# Reshaping a nanobody against a Legionella anti-anti-sigma factor

The target was a putative anti-anti-sigma factor from Legionella, possibly a single domain of it. Its site spanned helices, strands and neighbouring loops.

Target sequence: MNKVDFKPDVDLTFKSVVEVRAKLYQTLMDDKTNLFTLDLSSVKHCDSAGLALLIEARKLCKKSNKAFEVIGMPAETQALAEFCGVKSILQAV

Starting nanobody: DVQLQASGGGSVQAGGSLRLSCVASQNVSSFDLLGWYRQVPGSQRERVALIHNGKIDYAGSVEGRFTISRDNAKNSIYLQMNNLKPEDSAVYYCRADSDFIYWGQGTQVTVSS

Every structure and binding effect described here was predicted by computation, and none was measured. Residues were numbered sequentially along each chain, without an antibody scheme. Each step made a swap in the working design, the best so far, and only improvements were carried forward.

## CDR3 and the target's helices

The first step examined R95K, in CDR3. Predicted binding was enhanced, and the swap was kept. Arg95 had hydrogen-bonded to the backbone of target Phe68, whereas the shorter lysine found no lasting partner. The benefit was probably indirect: binder Asp97 gained salt bridges to target Arg58 and Lys62, and binder Ile101 settled against target Ile89.

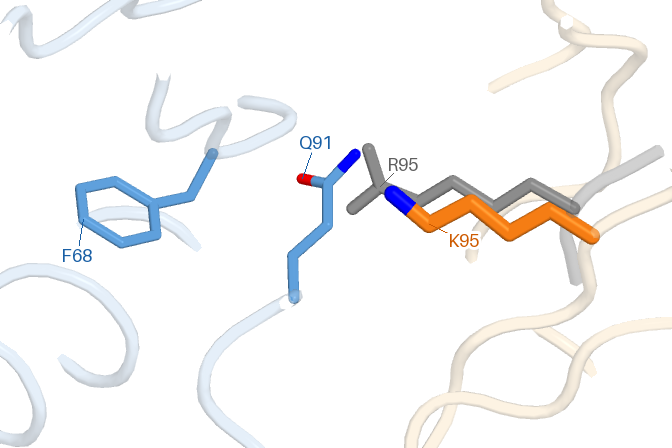
R95K near target Phe68 and Gln91, with the old side chain gray, the new one orange and target residues blue. These views use one predicted model apiece and draw its polar contacts as dashes; the text goes by what most predictions agree on, which may be fewer bonds.

The F100P form performed worse than the working design in the prediction. Binder Phe100 had rested on target Ser88 and Ile89, and proline held neither. New polar contacts appeared elsewhere, but hydrogen bonds to target Asn65 and Lys62 vanished. Proline removed a broad nonpolar surface and may also have constrained the loop.

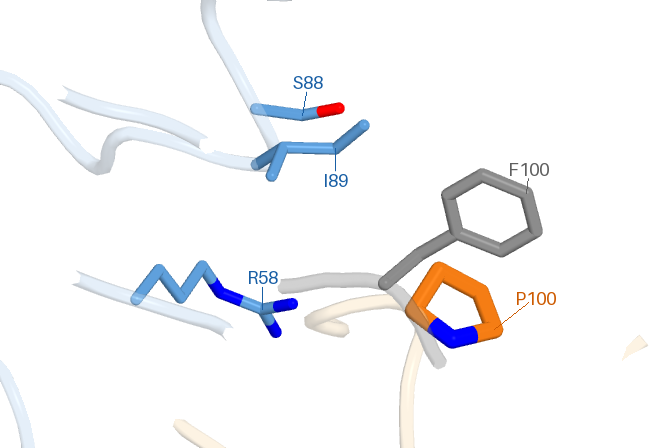
F100P with target Arg58, Ser88 and Ile89.

Next door, I101G pushed computed binding downward. Glycine preserved the backbone hydrogen bond to target Ser88 but had no side chain to lay against target Ile89. Lost hydrophobic contact and a more flexible loop were both plausible costs.

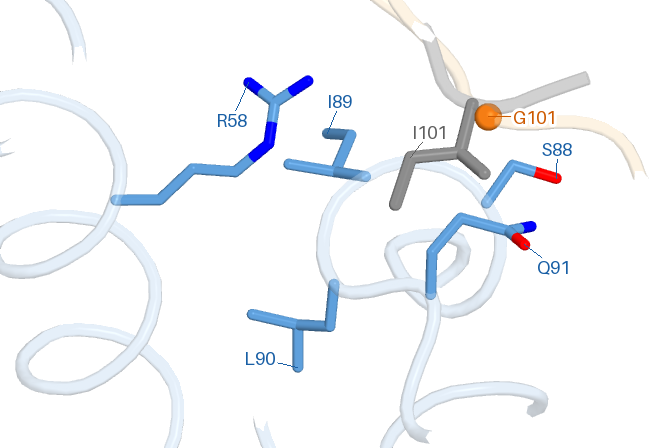
I101G with target Arg58 and Ser88 through Gln91.

## CDR2 and the surface around target Leu35

In the L50Y variant, modelled binding was far stronger, and this became the working design. Leu50 in CDR2 had only grazed target Leu35 and Ala67, while the longer tyrosine lay against Leu35. Binder Lys95 gained a salt bridge to target Glu69, and binder His52 and Ile101 gained hydrogen bonds to target Ala67 and Gln91, respectively. Together these apparently outweighed the contacts lost by binder Leu33 and Gln44.

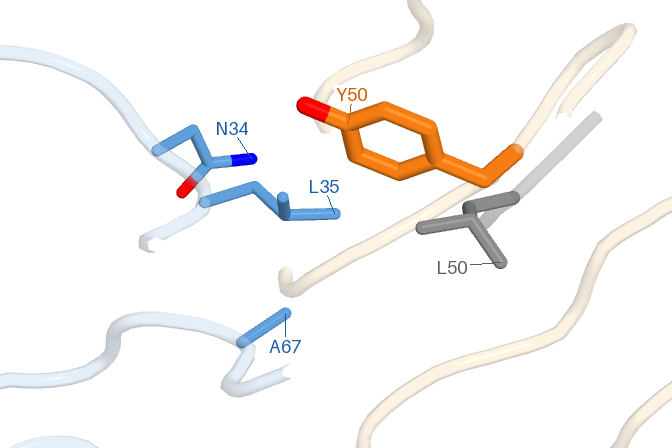
L50Y with target Asn34, Leu35 and Ala67.

The next step examined K55F, also in CDR2. Predicted binding was essentially unaffected, so Lys55 stayed. The ring leaned on target Asn34, which lysine had only brushed, but covering a polar loop residue seemed to offer little.

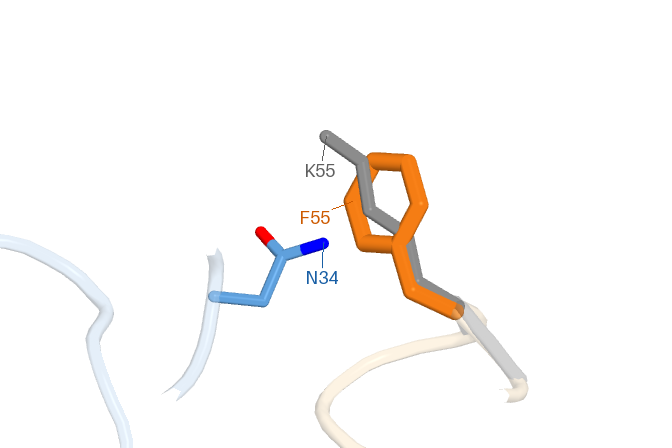
K55F beside target Asn34.

The Y50Q form was predicted to perform far worse than the working design. Glutamine scarcely reached target Leu35, and binder Arg47 lost its contact there too. The links from binder Lys95 to target Glu69 and from binder His52 to the target's Ala67 backbone also broke, and new framework contacts did not compensate. Since leucine had also done less well, this spot appeared to favor a broad ring.

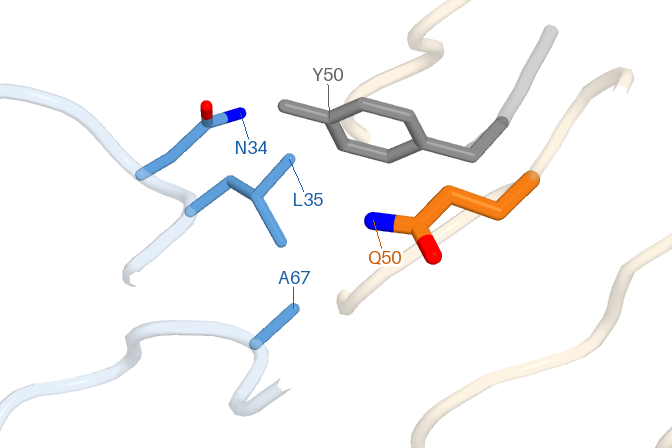
Y50Q with target Asn34, Leu35 and Ala67.

## Around the basic helix

Back in CDR3, S98D pushed expected binding downward. An acid might have seemed suited to target Arg58 and Lys62, but serine had held them through its backbone. Aspartate kept only the Arg58 hydrogen bond, and binder Asp97 lost its bridge to Lys62. Another negative charge between binder Asp97 and Asp99 may have unsettled the loop.

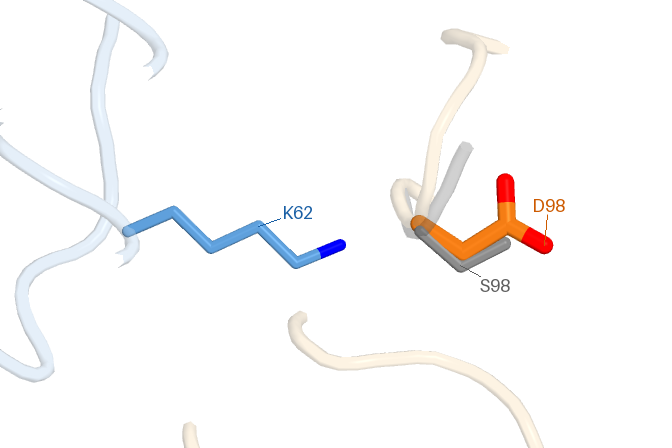
S98D beside target Lys62.

In the D97Y variant, computed binding was far weaker than in the working design. The swap removed the charge that had paired with target Arg58 and Lys62. Tyrosine could not be placed reliably, so its own contacts remained uncertain.

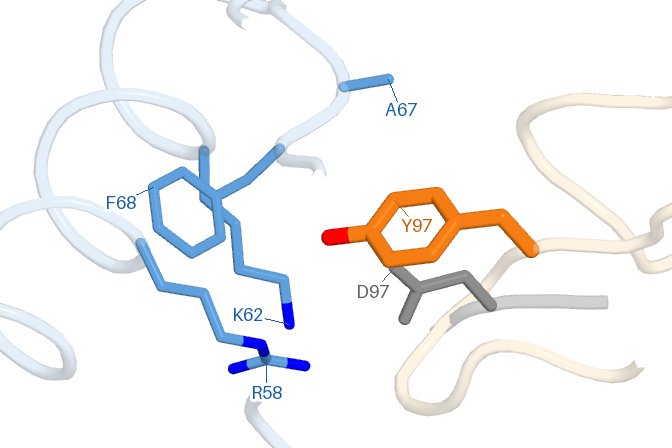
D97Y with target Arg58, Lys62, Ala67 and Phe68.

A step in CDR1 examined D32S. Predicted binding was about the same, and Asp32 was retained. Serine gave up the salt bridge to target Lys62, and binder Asp97 lost its bridge to that lysine as well. This suggested that pairing with Lys62 was worth little, as often happens when water competes for charged groups.

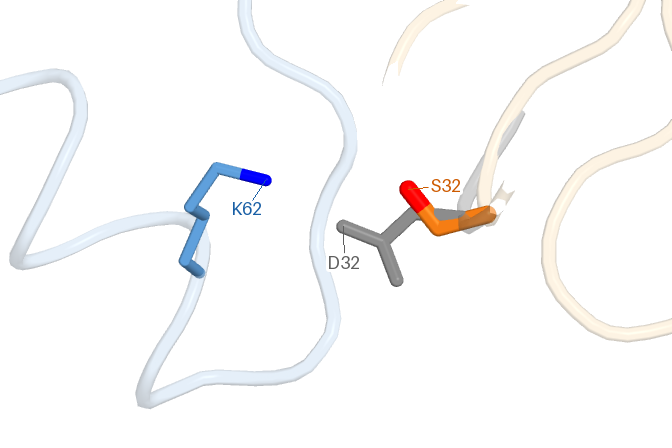
D32S beside target Lys62.

The D97N form performed far worse than the working design in the model. Asparagine, similar in size but neutral, formed no salt bridges and merely skimmed target Phe68. Nearby, binder Ser98 lost its hydrogen bond to target Lys62, and binder Ile101 lost contacts with target Ile89 and Gln91. The charge thus seemed to help position much of CDR3.

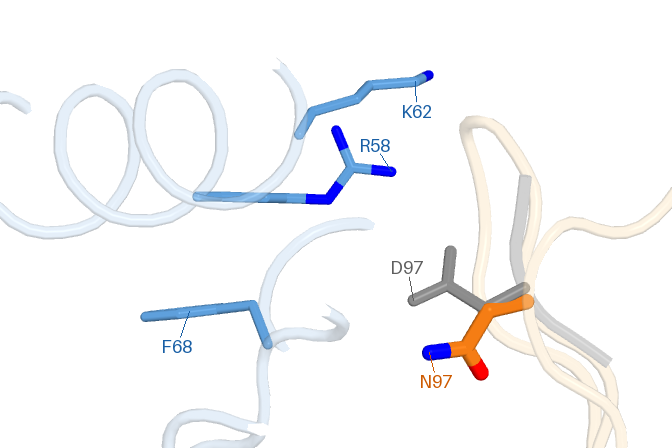
D97N with target Arg58, Lys62 and Phe68.

F100I moved predicted binding downward. Isoleucine still met target Ser88 but no longer reached Ile89, and binder Asp97 let go of target Lys62. Taken with the proline result, this implied that position 100 needed the ring's reach as well as its nonpolar character.

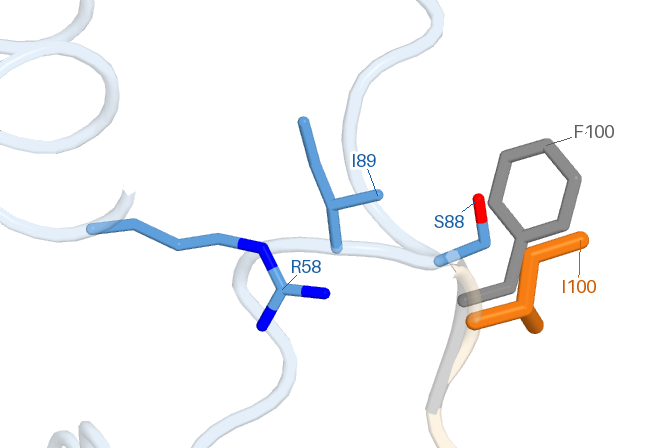
F100I with target Arg58, Ser88 and Ile89.

In the D97S variant, the modelled hold on the target was far weaker. Serine made no persistent contact in place of the salt bridges, and binder Ile101 again loosened from target Ile89 and Gln91. Binder Asp99 picked up target Lys62 and binder Tyr50 hydrogen-bonded to target Asn34, but neither appeared to replace an acid facing target Arg58.

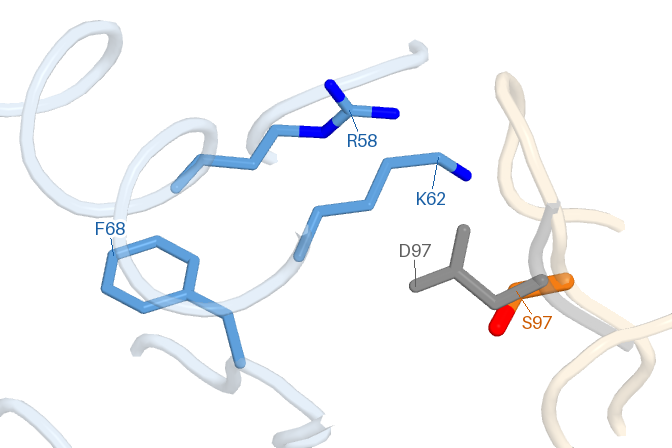
D97S with target Arg58, Lys62 and Phe68.

## The CDR loops across strands and helices

This step examined L33V, in CDR1. Predicted binding was greatly diminished. Valine actually sat against target Ala67, which leucine had hardly touched, so the local contact did not explain the drop. Losses elsewhere may have mattered more: the bridge from binder Lys95 to target Glu69, and the hydrogen bonds that binder His52 and Ile101 had gained with L50Y.

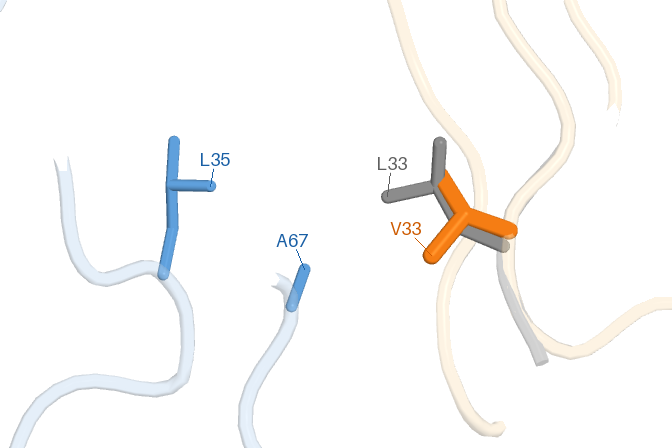
L33V with target Leu35 and Ala67.

The D97E form was computed to perform worse than the working design. Glutamate kept the salt bridge to target Arg58 but not to Lys62. Retaining the charge probably explained why it cost less than the neutral replacements, while its extra length may have fitted CDR3 less well.

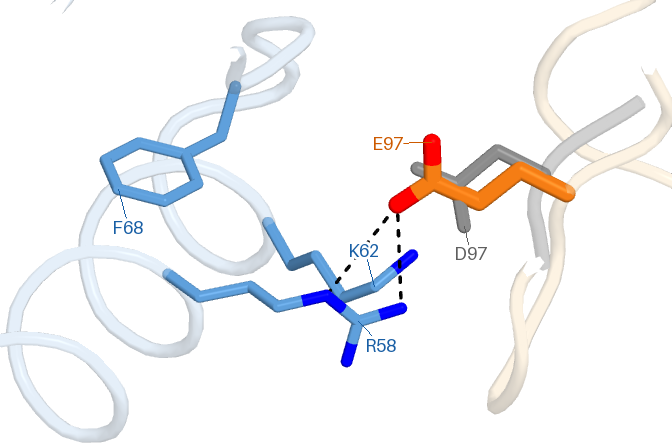
D97E with target Arg58, Lys62 and Phe68.

L33Y pushed predicted binding upward and joined the working design. Tyrosine covered target Leu35 and Ala67, where leucine had made only glancing contact, although binder His52 lost its hydrogen bond to the Ala67 backbone. As at position 50, a large ring seemed to fill the space over this nonpolar patch better than smaller side chains.

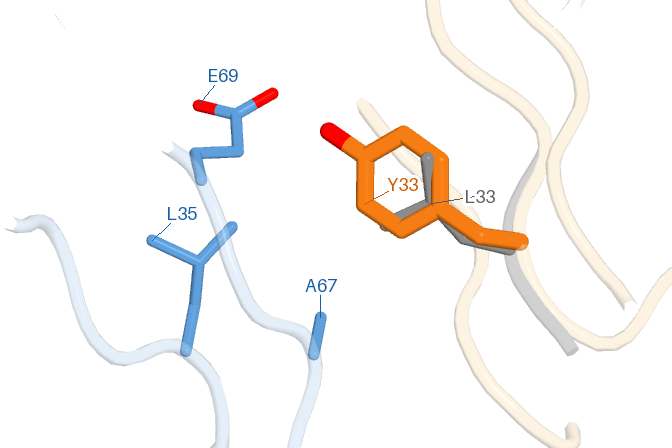
L33Y with target Leu35, Ala67 and Glu69.

In the I101L variant, expected binding was weaker than in the working design. Leucine preserved the backbone hydrogen bonds to target Ser88 and Gln91 and still lay against Gln91 but, like glycine, missed target Ile89. Isoleucine's branch close to the backbone probably supplied that fit.

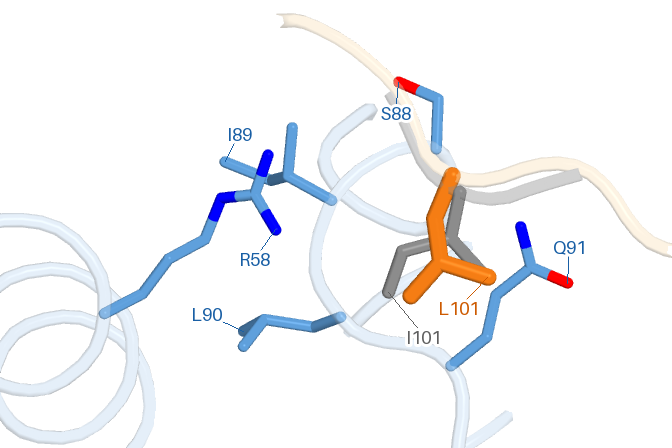
I101L with target Arg58 and Ser88 through Gln91.

A step in CDR2 examined H52W. Computed binding was roughly unchanged, so His52 stayed. Tryptophan kept histidine's contacts with target Asn65, Lys66 and Ala67, reached Asn34, and hydrogen-bonded to the Asn65 backbone. As with K55F, extra contact along this polar edge brought no evident benefit.

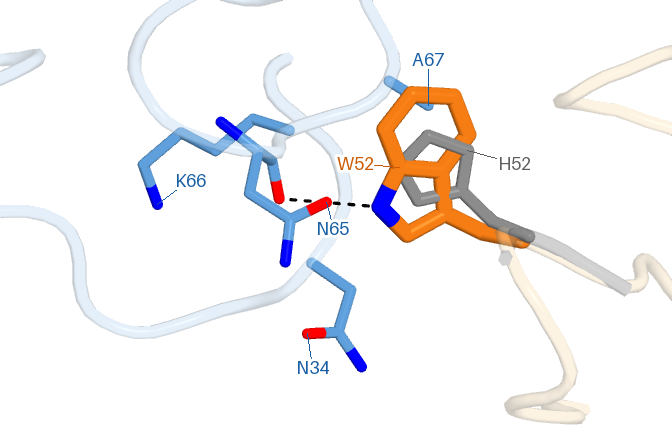
H52W with target Asn34, Asn65, Lys66 and Ala67.

## The interface as a whole

The best design overall carried L33Y+L50Y+R95K. It was predicted to bind far better than the starting nanobody, and its interface was modelled with confidence.

Final nanobody: DVQLQASGGGSVQAGGSLRLSCVASQNVSSFDYLGWYRQVPGSQRERVAYIHNGKIDYAGSVEGRFTISRDNAKNSIYLQMNNLKPEDSAVYYCKADSDFIYWGQGTQVTVSS

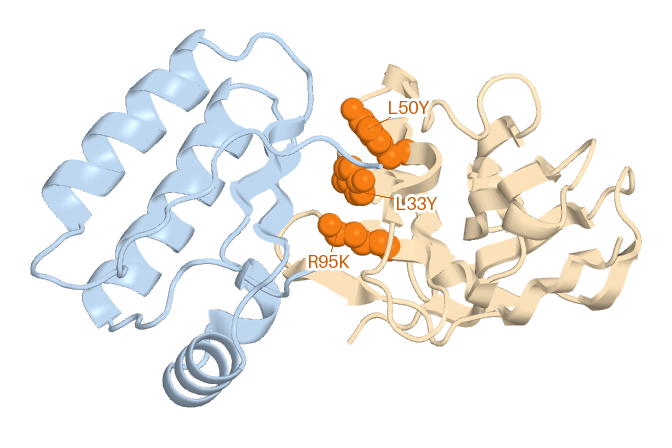
The final complex, with the target pale blue, the binder pale orange and the side chains of L33Y+L50Y+R95K as orange spheres.

The predictions favored tyrosine at binder positions 33 and 50, over the target's Leu35 and Ala67 patch. In CDR3 they favored a short acid, Asp97, facing target Arg58, with the ring of Phe100 and the branched Ile101 against target Ile89. Lysine was preferred to arginine at position 95, where it eventually paired with target Glu69.

They disfavored neutralizing or lengthening binder Asp97, adding an acid at 98, placing smaller side chains at 33 or 50, and any swap at 100 or 101 that gave up target Ile89. Larger rings at binder positions 52 and 55, or the loss of the acid at 32, made little predicted difference.